A glutamate on a helix of the target, an ImmA/IrrE family metallo-endopeptidase from Corynebacterium, forms hydrogen bonds with the backbone of the starting nanobody's CDR2 loop. All structures and outcomes here are computed, and none has been checked by experiment.

Target: MLTIDNLEDLAISLGVTLCTHVGGKKGLWNTPRRAISIRRGLHPVAHLCTLAHEVGHAALGHDSAAVGWWRAKQELAANRWAARQLITIEEYAAAERVHPSLSGVAHELGVTVFMVEAWQEMYQSGTYARFLMDA

Starting nanobody: QVQLQESGGGLVQAGGSLRLSCAASGNTSSIDILGWYRQAPGKEREFVAAIFRGGRAFYADSVKGRFTISRDNAKNTVYLQMNSLKPEDTAVYYCASDKLRYWGQGTQVTVSS

Predicted structure:
């Protein structure tokens, strides 16, 4: 199970500066400054998922100035990256077996509902299967 | 070890239907995921549908609304109901289990126009 501390360690290893802010978006990635900022006061689960998403931007070399379809493509990739870090297929399968609702699965996995949905989308796209077959 | 055996493939006209079956045997108590993959000539093997032990099903966009996956956990069998078949659905269909470790030998589905 990945923790906030593990993700912060990864961010530091990528040369990323970590800070916080008040109000606005939950998380921010600034490419020129190589900085991630997380909004103060987030529930620990929201903090974890938000941090994983922003580290995804850093790990994938995304450009924070991107707009339009390019930004949307980067957001999808960061969501998939975060989902892959936070949720293993074994963990998902175990939670899905005992929880009929999406919120129950998210609670069991210690992630947001949005993150479970991102994982499901990634699995359904065939990206995960292709990754396993190429390994 | 797990063994997977597909059946139900064949030749069908466009717009027709087929139902594929995949029976799992061996150490089946550990199987959480059963799914269908397909490979057309000259193409890479691609995801079609999968169903988890808890009943949640996933579908590739190209088959949503036309294909339905279901499973009978007591029989360790998964079914793929394929409706409104198109020539582009022509492929060898493979059953696969958890993390794609076990594969069946495949069943040919041919959709003629």
């Amino acid at each position: 199970m990945l923790t906030i501390d593990n993700l912060e360690d990864l961010a530091i290893s990528l040369g990323v500066t970590l800070c916080t802010h008040v109000g606005g978006k939950k998380g921010l990635w600034n490419t020129p400054r190589r900085a991630i900022s997380i909004r103060r006061g987030l529930h620990p689960v929201a903090h974890l998922c938000t941090l994983a998403h922003e580290v995804g931007h850093a790990a994938l070399g995304h450009d924070s100035a991107a707009v339009g379809w390019w930004r949307a493509k980067q957001e999808l990739a960061a969501n998939r990256w975060a989902a892959r870090q936070l949720i293993t297929i074994e963990e998902y399968a175990a939670a899905e077996r005992v929880h009929p609702s999406l919120s129950g699965v998210a609670h069991e996995l210690g992630v947001t509902v949005f993150m479970v949905e991102a994982w499901q989308e990634m699995y359904q796209s065939g990206t995960y299967a292709r990754f396993l077959m190429d390994a | 070890q797990v063994q997977l055996q597909e059946s139900g493939g064949g030749l069908v006209q466009a717009g027709g239907s087929l139902r594929l079956s995949c029976a799992a045997s061996g150490n089946t108590s550990s199987i959480d995921i059963l799914g269908w993959y397909r490979q057309a000539p000259g193409k890479e093997r691609e995801f079609v549908a999968a169903i988890f032990r808890g009943g949640r099903a996933f579908y590739a966009d190209s088959v949503k609304g036309r294909f339905t996956i279901s499973r009978d956990n007591a029989k360790n069998t998964v079914y793929l109901q394929m409706n409104s078949l198109k020539p582009e659905d022509t492929a060898v269909y493979y059953c696969a289990s958890d993390k794609l470790r076990y594969w069946g030998q495949g069943t040919q589905v041919t959709v003629s126009s």

Numbering runs sequentially along each chain, with no antibody scheme. The glutamate is target E96, which shares its helical face with I89, Y92, A93 and R97. The site also takes in a second helical stretch, from target W119 to M133. Each variant is compared with the parent, the best design so far.

## Variant 1: D32F

D32F, in CDR1, is predicted to destabilize the complex. The aspartate rests against target A93 and forms a salt bridge with target R97. The variant yields no reliable pose, so whether the lost charge or the bulky ring is responsible stays open.

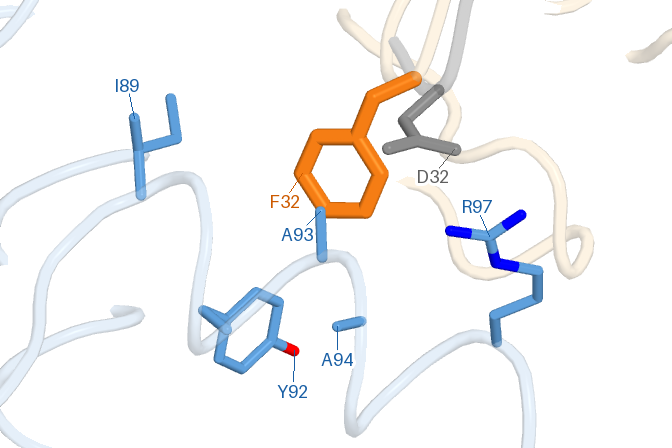
D32F laid onto the parent's pose near target A93 and R97, with the old side chain gray, the new one orange and target residues blue. These views use one predicted model apiece and draw its polar contacts as dashes; the text goes by what most predictions agree on, which may be fewer bonds.

## Variant 2: G55D

G55D, in CDR2, ranks lower. The glycine backbone hydrogen-bonds to target E96, but the variant cannot be placed with confidence. Aspartate may restrict the loop, and it would also bring a negative charge near the glutamate.

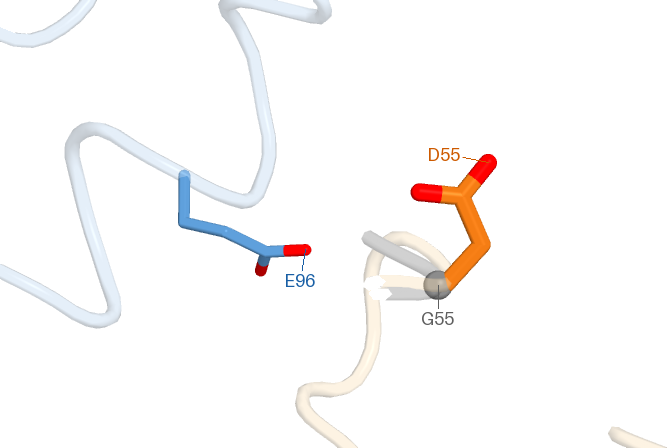
G55D laid onto the parent's pose beside target E96.

## Variant 3: R56F

R56F, in CDR2, brings a large predicted gain and becomes the parent. The arginine lies against target E96 and bonds to it through the backbone. Phenylalanine keeps that bond and settles against target Y92, Q120 and Q124, a surface that plausibly suits a flat ring better than a flexible, charged chain.

The pose also shifts. Binder F47 leaves target Y123 and Q124, binder A50 leaves Y123, and binder F47 and F58 reach target A129. Framework K64 gains a hydrogen bond to the backbone of target Q124. Some of the benefit may come from this rearrangement.

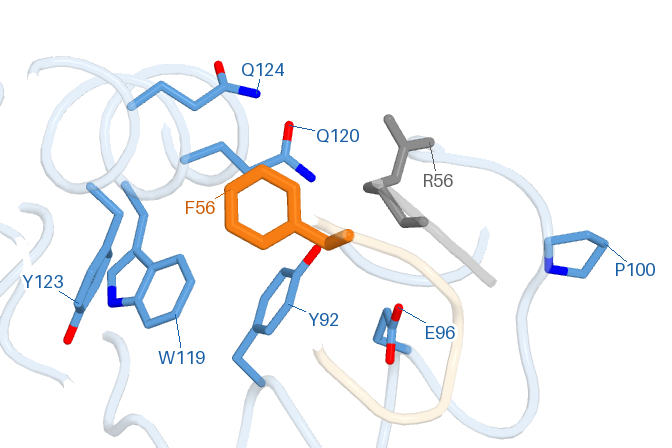
R56F among target Y92, E96, Q120 and Q124.

## Variant 4: G55Q

G55Q comes out far behind in the prediction. The backbone hydrogen bond to target E96 disappears, and glutamine only grazes that residue. Since glutamine is neutral, charge repulsion cannot be the whole difficulty at this position.

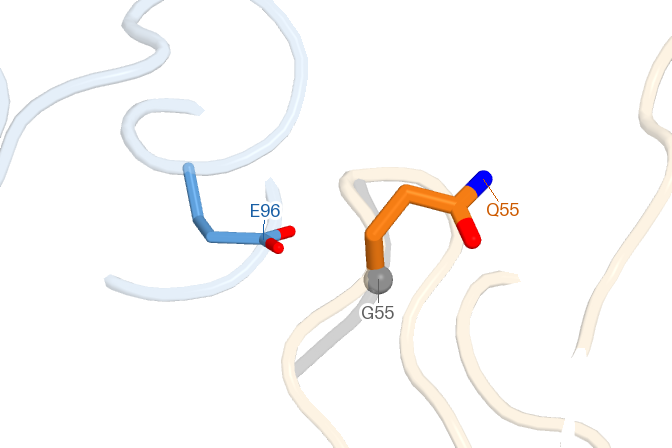
G55Q beside target E96.

## Variant 5: G54A

G54A, the neighboring CDR2 position, is a predicted loss. Alanine touches target E96 but lacks the glycine's backbone hydrogen bond to it. Even a methyl group seems enough to disturb the loop's fit around the carboxylate.

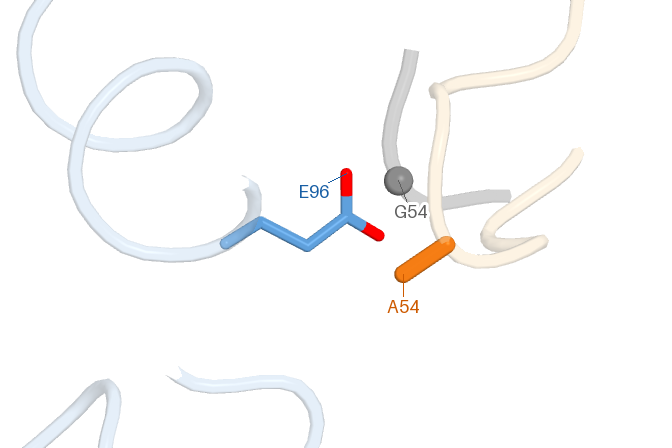
G54A beside target E96.

## Variant 6: S97Y

With S97Y in CDR3, the design ranks lower. Neither serine nor tyrosine makes a lasting contact with the target, so the contacts leave this loss unexplained.

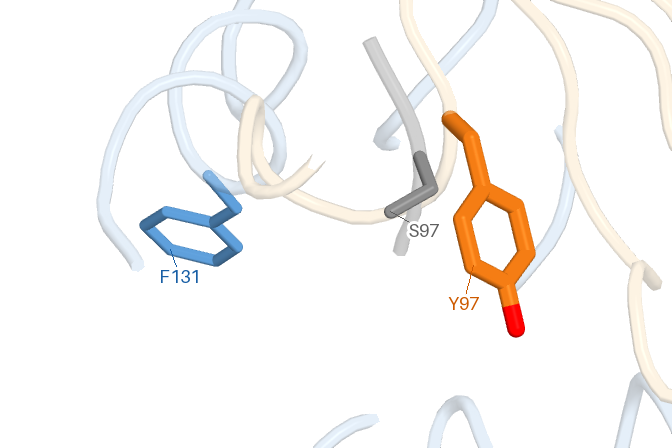
S97Y with target F131 nearby.

## Variant 7: R53Y

R53Y, in CDR2, is predicted to stabilize the complex and is carried forward. The binder's arginine lies against target R97, placing like charges close together. Tyrosine keeps the contact without the repulsion, and an aromatic face is generally a good partner for a guanidinium group. The backbone of binder I31 also gains a hydrogen bond to target R97.

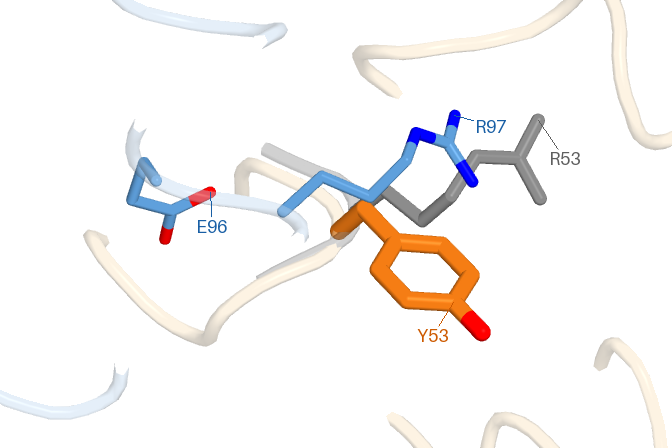
R53Y next to target E96 and R97.

## Variant 8: Y53I

Y53I falls behind the parent in the prediction. Isoleucine still contacts target R97, which suggests that an uncharged, hydrophobic neighbor is not enough to replace the ring.

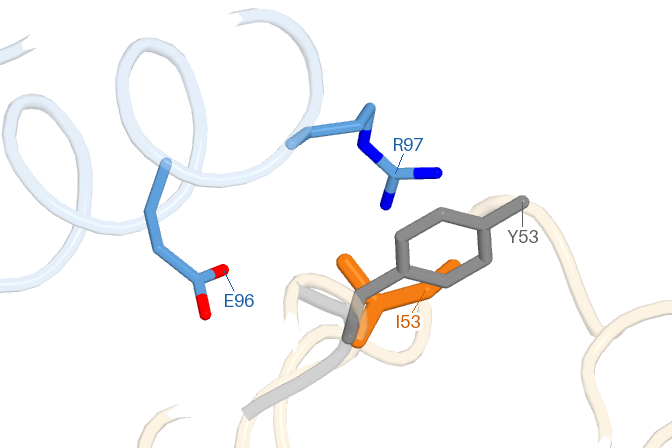
Y53I next to target E96 and R97.

## Variant 9: D98Q

D98Q, in CDR3, leaves the ranking essentially unchanged, and the parent stays. Both side chains only brush target M133. New contacts elsewhere, binder F52 with target W119 and binder F58 with target Q124, bring no clear advantage.

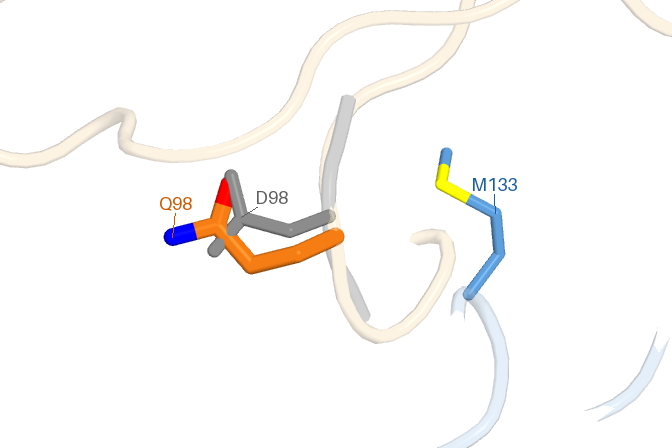
D98Q near target M133.

## Variant 10: D32I

D32I comes out level with the parent and is not kept. Isoleucine maintains the contact with target A93 while giving up the salt bridge to target R97. The bridge therefore looks replaceable, and the earlier D32F loss may have more to do with the ring's size or shape.

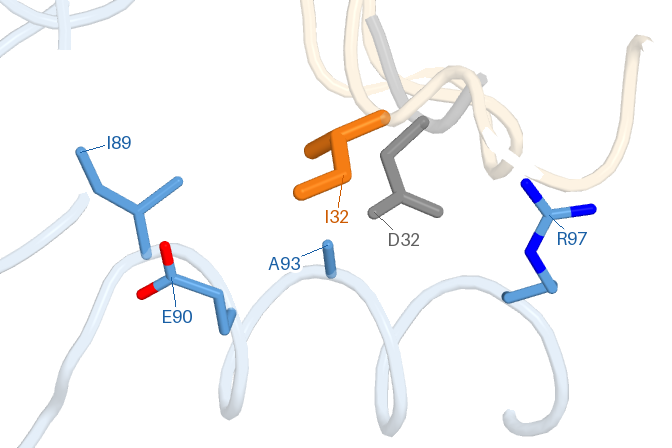
D32I near target A93 and R97.

## Variant 11: I31T

I31T, in CDR1, makes no real predicted difference. The backbone hydrogen bond to target R97 goes, and threonine has no stable target contact. Binder I33 moves from target M133 to I89, and binder F56 and F58 reach target Y123. Binder F47 loses target R130, and binder A50 loses target M133. These exchanges may roughly cancel.

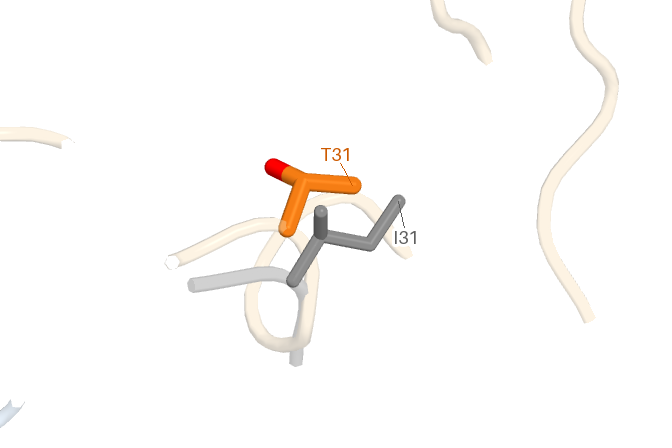
I31T, with no target residue close enough to draw.

## Variant 12: Y53S

Y53S gives a predicted loss. Where tyrosine lies against target R97, the short serine hardly reaches either R97 or E96, and binder I31 loses its backbone bond to R97. A hydroxyl alone appears to be a poor substitute for tyrosine.

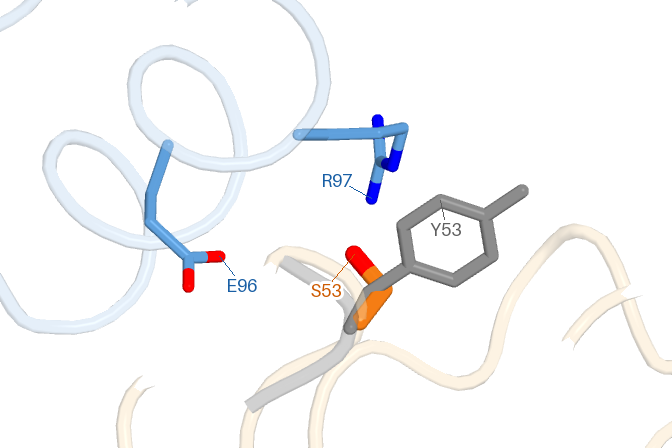
Y53S next to target E96 and R97.

## Variant 13: Y53N

Y53N also ranks lower, although asparagine stays in contact with target R97. Isoleucine, serine and asparagine all remove the original like-charge pairing, yet all trail tyrosine. The broad aromatic surface is the likeliest distinction.

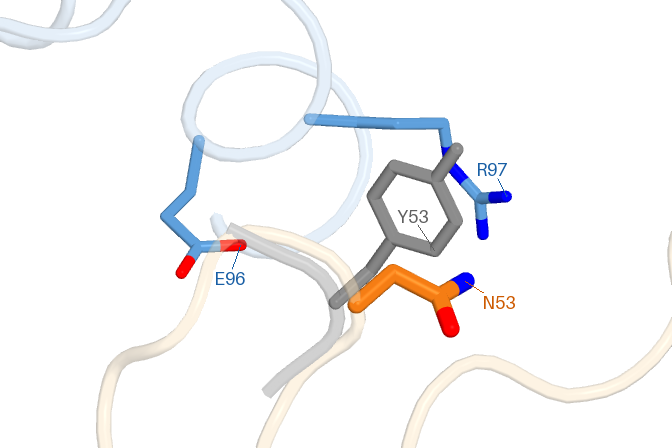
Y53N next to target E96 and R97.

## Variant 14: F58V

F58V, in CDR2, comes out ahead in the prediction and is the new parent. Phenylalanine contacts target A129 and L132; valine keeps both and adds target Y123 and Q124. Binder F52 also gains contact with target E96. The smaller branched side chain may let CDR2 sit closer to the target.

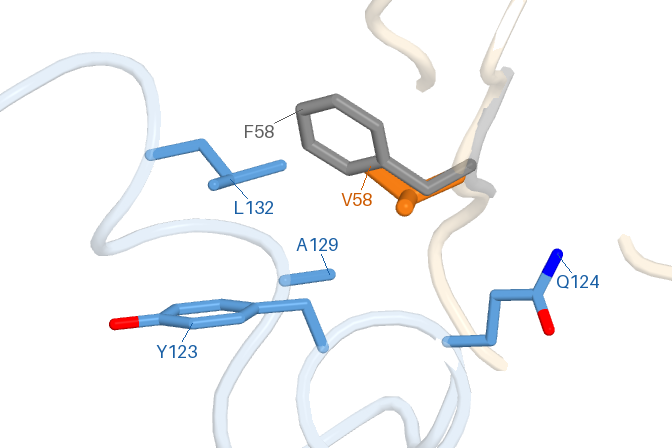
F58V among target Y123, Q124, A129 and L132.

## Variant 15: Y59M

Y59M, in CDR2, ranks about the same and is not carried forward. Tyrosine and methionine alike only skim target Q124 and A129, as expected of a peripheral position. Binder F52 loses its contact with target E96 at no clear cost.

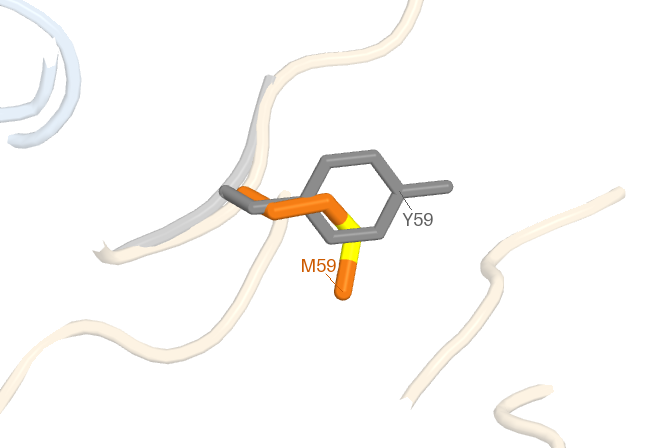
Y59M, with no target residue within drawing range.

## Variant 16: I31L

For I31L the prediction is a tie, so isoleucine stays. Leucine makes only a glancing contact with target R97, and the backbone of binder S29 takes over the hydrogen bond. Binder F52 loses target E96, and binder A57 loses its backbone bond to target Q124. As with threonine, the side chain at position 31 seems to matter little.

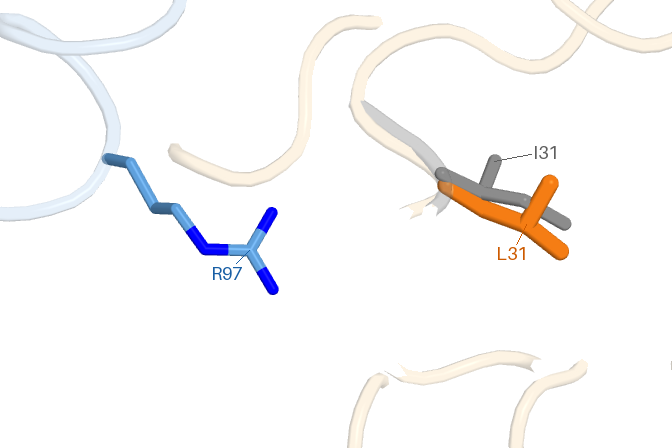
I31L near target R97.

## Variant 17: F56R

F56R, which restores the starting residue, is predicted to destabilize the complex substantially. Arginine keeps the backbone bond to target E96 and the contact with Q120, but gives up target Y92, W119 and Q124. Binder F52 also loses target I89, and binder V58 loses target Y123. With the backbone bond present in both, the ring's packing is the probable source of the difference.

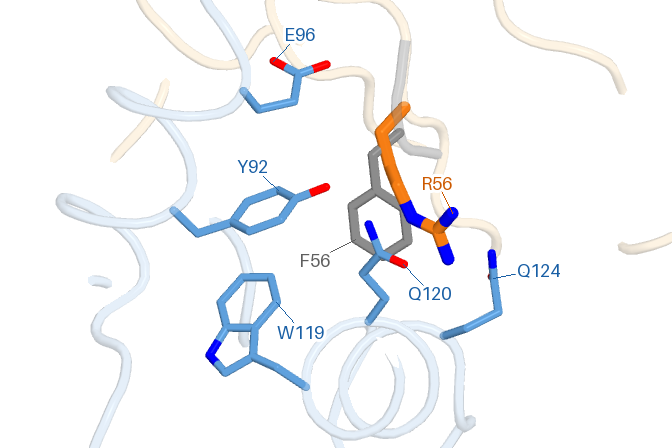
F56R among target Y92, E96, W119, Q120 and Q124.

## Variant 18: G55F

G55F ranks below the parent. Phenylalanine preserves the backbone bond to target E96 and adds contacts with target E96, P100 and L102, so the contacts do not account for the loss. Acidic, polar and aromatic replacements all trail glycine, perhaps because the loop needs a backbone shape that glycine adopts most easily.

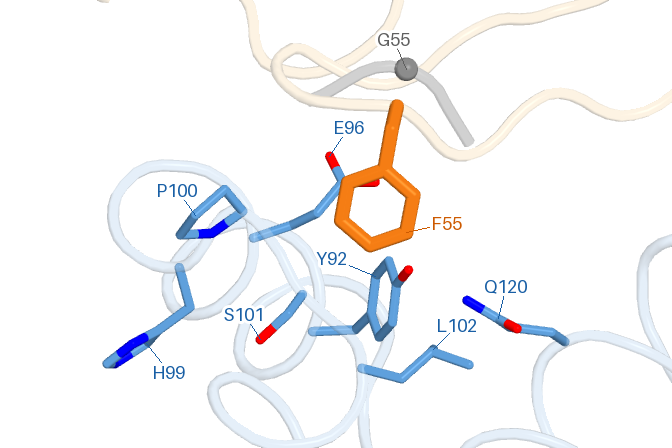
G55F near target E96, P100 and L102.

## Final design

The best design carries R53Y/F56 in place of the starting arginines, together with V58; its full set of edits is R53Y/R56F/F58V. It ranks far higher than the start, with a confidently predicted interface.

Final nanobody: QVQLQESGGGLVQAGGSLRLSCAASGNTSSIDILGWYRQAPGKEREFVAAIFYGGFAVYADSVKGRFTISRDNAKNTVYLQMNSLKPEDTAVYYCASDKLRYWGQGTQVTVSS

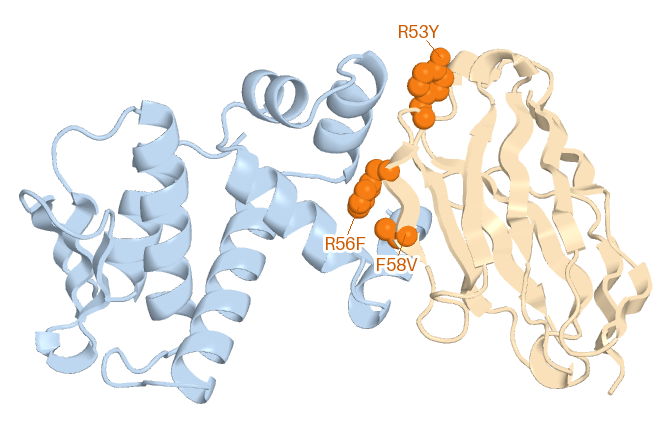
The final complex, with the target pale blue, the binder pale orange and the side chains that differ from the start as orange spheres.

## What the target wants

The predictions favor an interface built around CDR2. Binder G54, G55 and F56 present their backbone to target E96, and both glycines are best kept. Position 56 favors phenylalanine against target Y92, W119, Q120 and Q124. Position 53 favors tyrosine beside target R97, and position 58 favors compact valine against target Y123, Q124, A129 and L132.

Other modelled contacts are untested by edits. Binder F52 covers target I89, Y92, A93, E96 and L132. Binder I33, Y37, F47, A50 and L100 surround target M133, which also forms backbone hydrogen bonds with binder K99 and L100.

Binder positions 31, 59 and 98 tolerate the replacements tried, and position 32 accepts isoleucine. The predictions disfavor arginine at binder 53 or 56, smaller nonaromatic residues at 53, added side chains at 54 or 55, phenylalanine at 32 and tyrosine at 97.